# Mutating a minibinder against a PemK-like protein

The target is a PemK-like protein from Natronococcus. Its binding site combines an exposed strand, neighboring loops and several charged side chains, and the binder is a 74-residue miniprotein.

Target sequence: MNEPFPRGAVVVSGDLVGSRSKRPFVLISTEAHPFYGEEYTAIPLTTTSRSAAFELTETRFREGGLPRRSYALPWNIATLKHEGVSTHAGTLTQEATETLVEQAIGYLREDPP

Starting binder: MKYIYKLQAFDLRQGNKLLEEGLIEKDGEVNIENEDDWDYLEKEQEKILAANGITINSPSFYHPVFKRERIEVQ

The two are predicted to dock like this:
Amino acid sequence: MNEPFPRGAVVVSGDLVGSRSKRPFVLISTEAHPFYGEEYTAIPLTTTSRSAAFELTETRFREGGLPRRSYALPWNIATLKHEGVSTHAGTLTQEATETLVEQAIGYLREDPP
Amino acid sequence: MKYIYKLQAFDLRQGNKLLEEGLIEKDGEVNIENEDDWDYLEKEQEKILAANGITINSPSFYHPVFKRERIEVQ
């Protein structure tokens, strides 16, 4: 059994069955995920700087890195399979990961009245 | 146009020990959303590891972390 990737890992995987898109994602799920280590909740990365995108500066990586300045899309949530990951391309700092997750939660949770 | 990338592999189980590094060349800048570009990069990382006697084994094997840095455009 492969060791699970840590939360905040930047991994390369396809996001859909049959997709020609192989791309980096940030893993954001915790050990509370019912299929932790087999599946992950993840946010995809792009090189397009867009309003509200989460910039992955060099200081936001605690290890590894990507070949271009990249941005996470906090409103875009995917599920990845562990066996579909082809590369561990880096890991974000704990602080960067938590900030990204808070932004993602902001797109999902309704404001309290 | 040719882009030069430094590819580094790290073993997180040995305190982020650098396992291997090398320079790779690509026509056109890497598109991180393109499967063919990732397939190329991943083939190059396998070559670097193999050339230095580093073998990645079965599914129970720990994956190295790879860093890829653009260092030059020609």

Every structure and binding outcome here is a computer prediction, not a measurement.

In the starting model, the binder's first helix lies against target K22, while its third strand makes backbone hydrogen bonds with target G65 and H88. Binder Y5, V30 and I32 gather around target P67. Each step mutates the best design so far, called the parent, and is judged against it.

## Step 1: N34Y

Is binding lost with N34Y? Yes, predicted binding declines sharply. Binder N34 sits in the loop just before the first helix and only grazes target K22. With tyrosine there, the binder cannot be placed reliably on the target. So light a contact explains little, though a bulky ring may suit this turn less well than a small polar side chain.

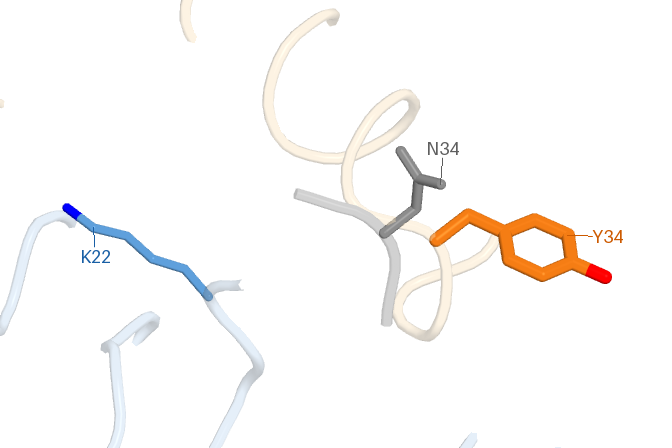
N34Y beside target K22, with the old side chain in gray, the new one in orange and the target in blue. In every panel, a dashed line is a polar contact in that particular model; the text counts only contacts that most of the models share.

## Step 2: E42L

E42L: keep or toss, binding-wise? Toss; modelled binding is far worse. From the first helix, binder E42 forms a salt bridge with target K22 and hydrogen bonds with target S86 and T87. Leucine's hydrocarbon side chain can do neither, which is probably why the variant has no convincing bound arrangement.

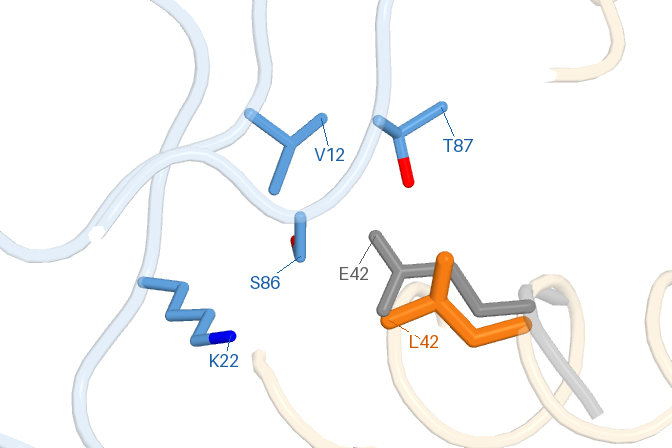
E42L with target V12, K22, S86 and T87.

## Step 3: P59A/Y62R/V65E

Does P59A/Y62R/V65E make a better or a worse binder? A worse one, by prediction. In a binder loop, A59 skims target N2 as the proline does, and R62 rests more fully on target E3 than the tyrosine.

On the third strand, binder V65 lies against target H88. Its replacement reaches other neighbors and hydrogen bonds to the backbone of target G90, but brings a negative charge close to target E63. Repulsion is a plausible cost, although the three mutations are not tested separately.

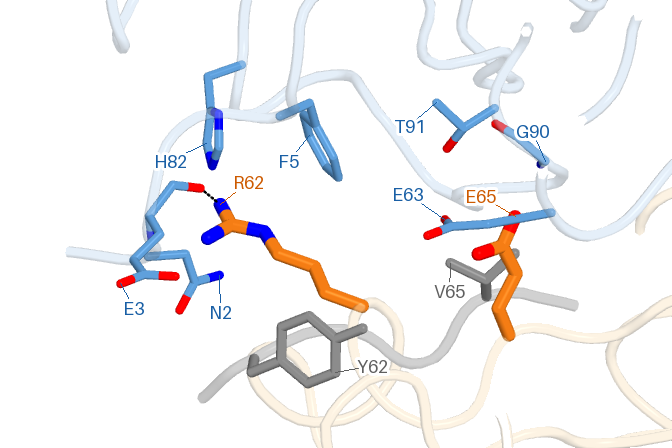
V65E and Y62R with nearby target residues, including E3, E63 and G90.

## Step 4: R70K

Does R70K improve recognition of the target? No, computed recognition worsens greatly. Binder R70, on the third strand, only brushes target P67, yet the lysine variant yields no trustworthy complex. The charge is unchanged, and the contacts do not explain the loss.

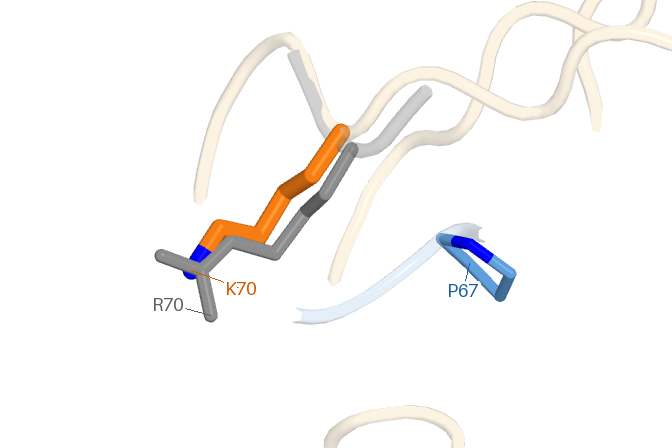
R70K near target P67.

## Step 5: Y5W/R13Q/P64L

If the budget covers only variants that improve binding, does Y5W/R13Q/P64L qualify? It doesn't; expected binding goes far down. In the parent, first-strand Y5 leans on target P67, loop residue R13 forms a salt bridge with target E3, and third-strand P64 hardly reaches target H88. The variant's placement is uncertain. A larger ring, a missing charge or an altered backbone could each be responsible.

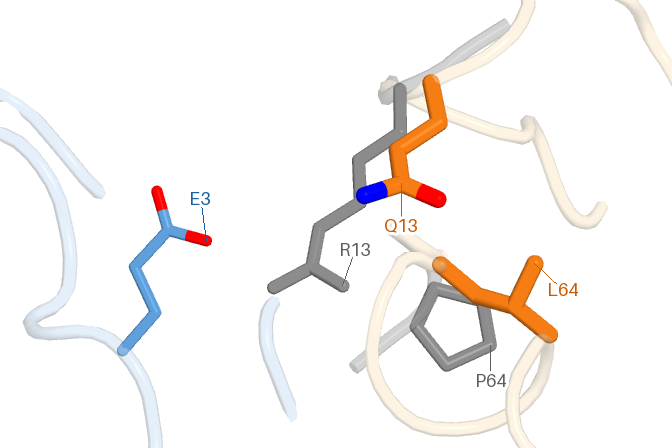
P64L and R13Q near target E3, with the variant laid onto the parent's pose.

## Step 6: R13Y

If the R13Y variant were built, would it beat the parent at binding? Probably not; it is predicted to fall far short. Tyrosine cannot replace the salt bridge between binder R13 and target E3, and no dependable binding mode emerges. Both variants lacking this arginine fare badly, suggesting that its charge matters in the starting design.

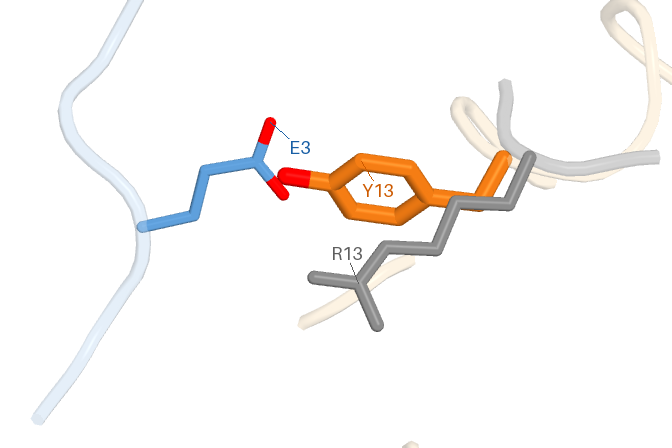
R13Y near target E3, overlaid on the parent's pose.

## Step 7: P64Q

Is binding lost with P64Q? No, the prediction is a large gain, and this variant becomes the parent. At the start of the binder's third strand, glutamine makes only glancing contact with target H88, just as proline does.

The differences lie elsewhere. Binder W38 now meets target P67, binder H63 hydrogen bonds to target E3, and binder R68 takes over from E42 in hydrogen bonding to target T87. Removing proline's backbone constraint may help the strand settle. Leucine also removes it in step 5, so either the accompanying mutations mask the benefit there or glutamine itself matters.

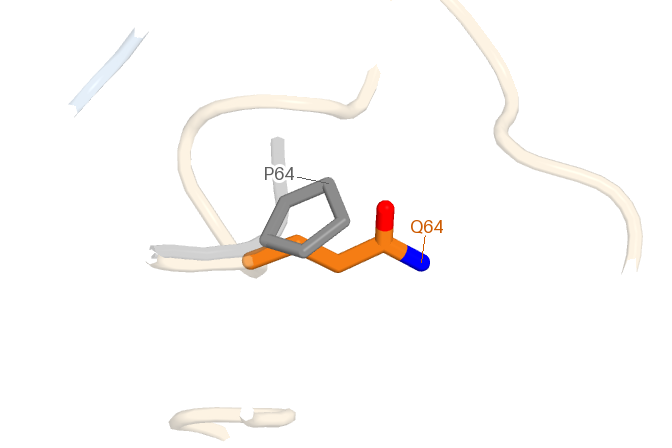
P64Q, with no target residue close enough to draw.

## Step 8: R68Y

Keep or toss R68Y? Toss; predicted binding worsens greatly. The third-strand arginine hydrogen bonds to target T87 in this parent, and with tyrosine the model cannot settle on a bound position. Losing that bond may matter in this setting, where binder E42 no longer supplies one to the same threonine.

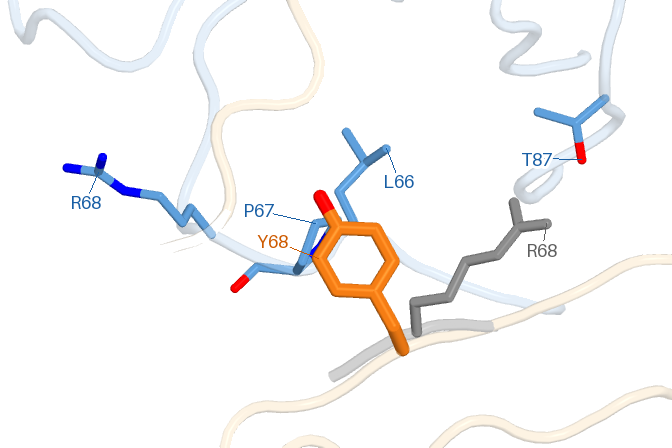
Binder R68Y, overlaid on the parent's pose, with target L66, P67, R68 and T87.

## Step 9: V30M/F61H/R68Y

Is the binder better or worse with V30M/F61H/R68Y? Better, according to the model, and all three mutations carry forward. In the binder's loops, M30 keeps valine's contact with target P67 and its backbone hydrogen bond to target R68, while H61 gives up phenylalanine's contacts with target F5 and V85.

Binder Y68 now lies against target L66 and P67, a nonpolar surface suited to a ring, and pairs its backbone with target G65. Binder F66 also gains a backbone bond to that glycine, and binder E42 recovers its hydrogen bond to target T87. Since R68Y alone fares badly, one or both companions appear to accommodate it, but no single mutation can take the credit.

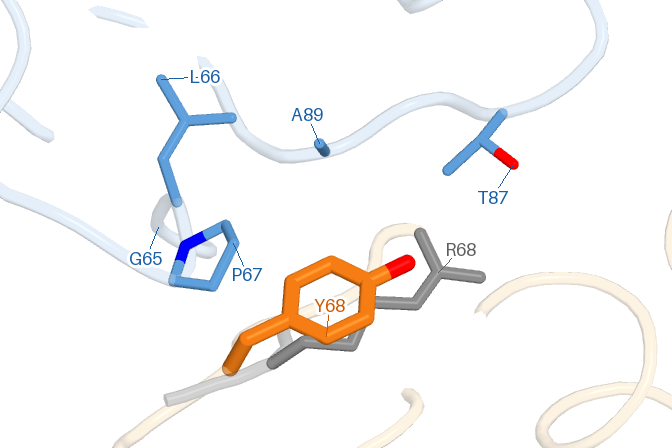
Binder R68Y with target G65, L66, P67, T87 and A89.

## Step 10: F10Y

Does F10Y confer better recognition of the target? No, modelled recognition is much worse. Neither residue at this first-strand position holds a steady target contact. Elsewhere, binder N16 loses a hydrogen bond to target E63, binder V65 leaves target G90, and binder Y68 loses its backbone bond to target G65. The added hydroxyl may act indirectly, by shifting this particular parent's fold.

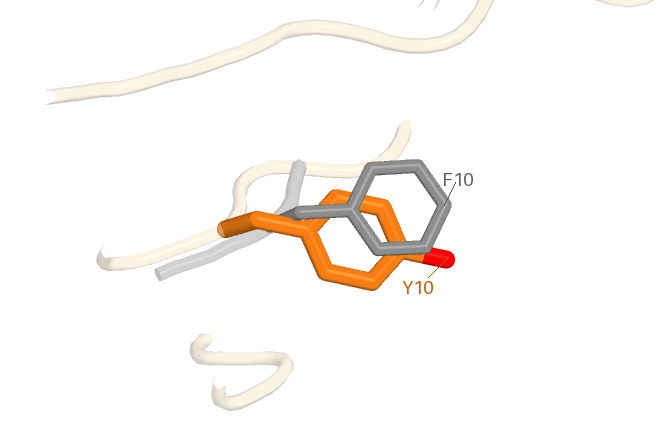
F10Y, with no target residue near enough to show.

## Step 11: H63Y/V65T/F66Q

On a budget reserved for improved binders, does H63Y/V65T/F66Q make the cut? It doesn't; computed binding drops steeply, leaving the complex poorly defined. Binder H63, in a loop, only skims target E3 in this parent. On the third strand, V65 nestles among target E63, H88 and G90, and F66 pairs its backbone with target G65 and H88. Making both strand residues more polar may undermine that pairing, though H63Y could also contribute.

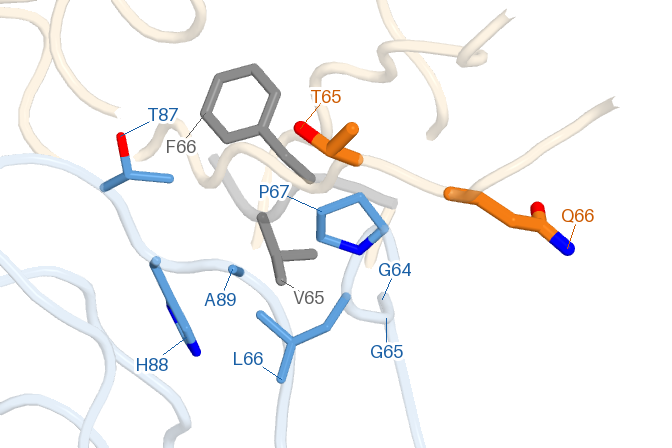
F66Q and V65T on the parent's pose, with target residues including G65, T87 and H88.

## Step 12: L12E/E35D/D39L

Would L12E/E35D/D39L, once built, outbind the parent? Probably not; it is expected to trail far behind, and it has no reliable docked structure. Binder L12, in a loop, touches target E63, so a glutamate there risks repulsion. On the first helix, E35D shortens a side chain lying along target R20, S21 and K22, and D39L removes a salt bridge to that lysine. Any of these could account for the decline.

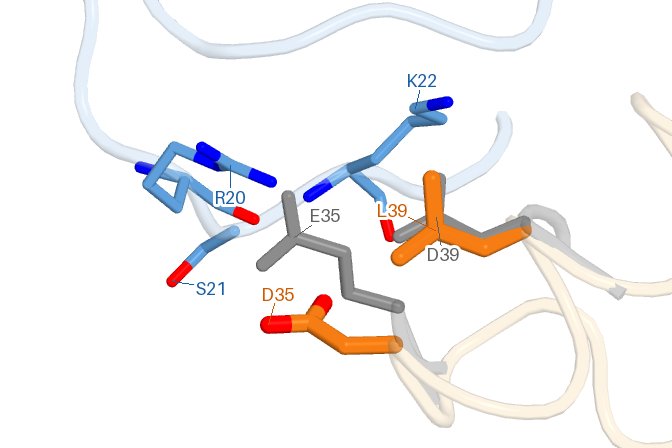
E35D and D39L on the parent's pose, with target R20, S21 and K22.

## Step 13: L7F

Does L7F cost any binding? No, predicted binding improves, and the mutation joins the parent. Neither leucine nor phenylalanine at this first-strand position makes lasting contact with the target, but binder F66 gains a contact with target T87. The larger side chain may support the third strand from within the fold, although the contacts alone do not establish that.

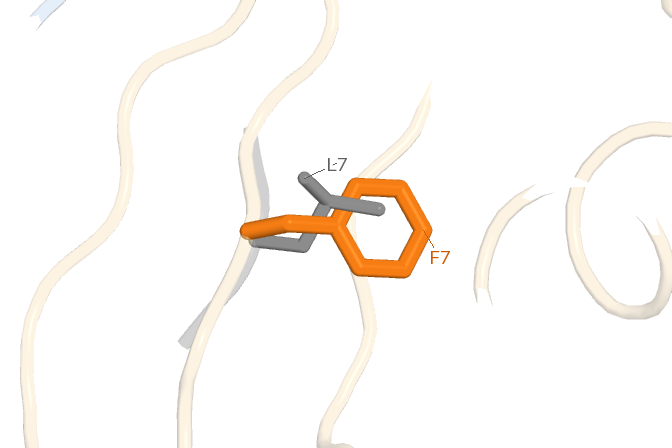
L7F, with no target residue within drawing range.

## Step 14: Q8T/F10Y/I71E

Q8T/F10Y/I71E: keep or toss? Either, since modelled binding is about the same, so the parent stays. Binder positions 8 and 10 in the first strand and 71 in a loop have no steady target contact before or after. Binder Y68 picks up contacts with target T87 and A89, a reminder that extra contacts need not mean a better design.

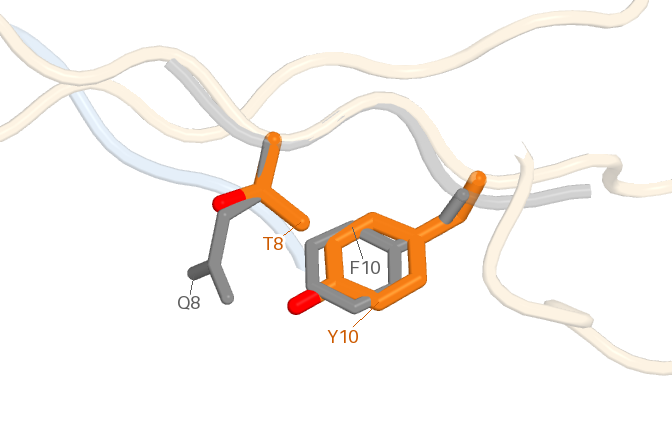
Q8T and F10Y, with no target residue close enough to appear.

## Step 15: M30Y

Does M30Y turn this into a better or a worse binder? A much worse one, in the prediction. The tyrosine keeps this loop position's contact with target P67 and its backbone bond to target R68, and it also leans on that arginine. However, binder I32 loses contact with target P67, and binder E33 no longer lies snugly against target R23 and T46. Valine and methionine both fit at position 30, so the rigid ring may be displacing its neighbors.

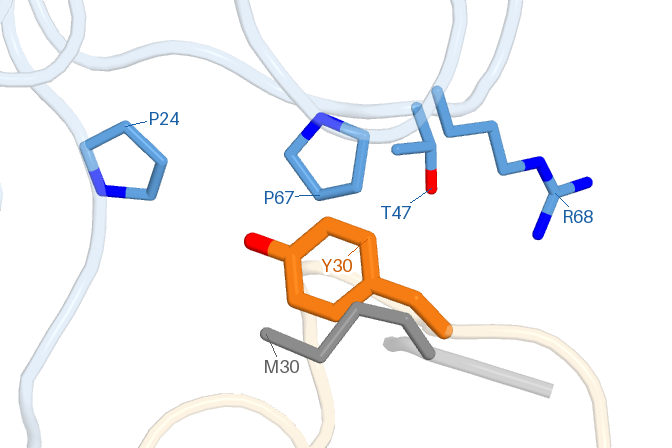
M30Y with target P24, T47, P67 and R68.

## Step 16: F10Y

Does F10Y improve recognition in the current parent? No, computed recognition is essentially unaffected, and the mutation is not carried forward. Binder position 10 still has no steady target contact, though binder W38 loses touch with target K22. The same mutation is very costly in step 10, and the two parents differ only by L7F. That suggests F7 helps the fold tolerate the hydroxyl.

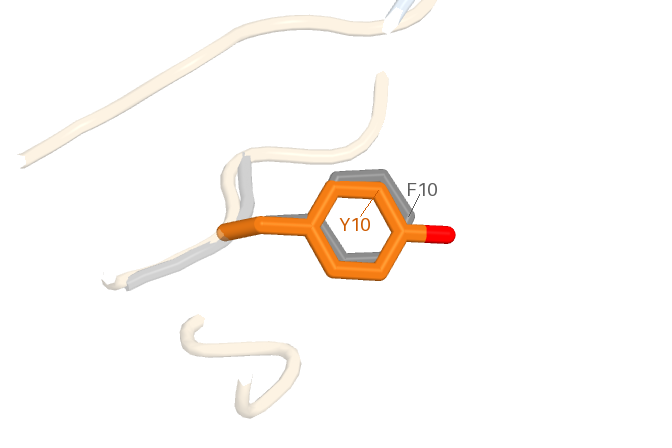
F10Y, with no target residue nearby to draw.

## The design with L7F/V30M/F61H/P64Q/R68Y

The best design comes from step 13 and includes the mutations of steps 7 and 9. It is predicted to bind far better than the start, and its interface is modelled with confidence.

Final binder: MKYIYKFQAFDLRQGNKLLEEGLIEKDGEMNIENEDDWDYLEKEQEKILAANGITINSPSHYHQVFKYERIEVQ

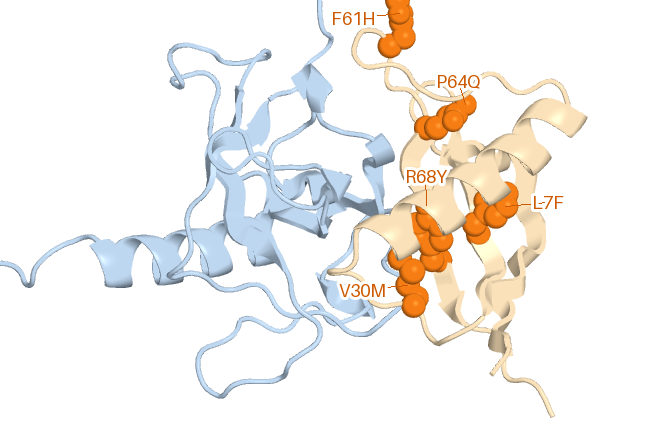
The whole final complex, with the target in pale blue, the binder in pale orange and side chains that differ from the start as orange spheres.

## What this target wants from a binder

The predictions favor nonpolar side chains around target P67, supplied by binder Y5, M30, I32, W38 and Y68. Position 30 accepts valine or methionine but does poorly with tyrosine, and Y68 is favored only in the company of V30M/F61H.

They also favor acidic residues facing the target's positive charges. Binder D39 and E42 pair with target K22, binder E33 with target R23, and binder E29 with target R68. E42, which also hydrogen bonds to target S86 and T87, has the most direct support.

The binder's third strand does best with its backbone paired to target G65 and H88, glutamine in place of proline at 64, and nonpolar V65 and F66. Away from the interface, phenylalanine is preferred to leucine at binder position 7.

The models argue against stripping acids from the helix or, less certainly, placing new ones near target E63. Residues outside the main interface also deserve care: binder R13Y, N34Y and R70K each sharply reduce predicted binding in the starting design, although none of those positions is a main contact in the final one.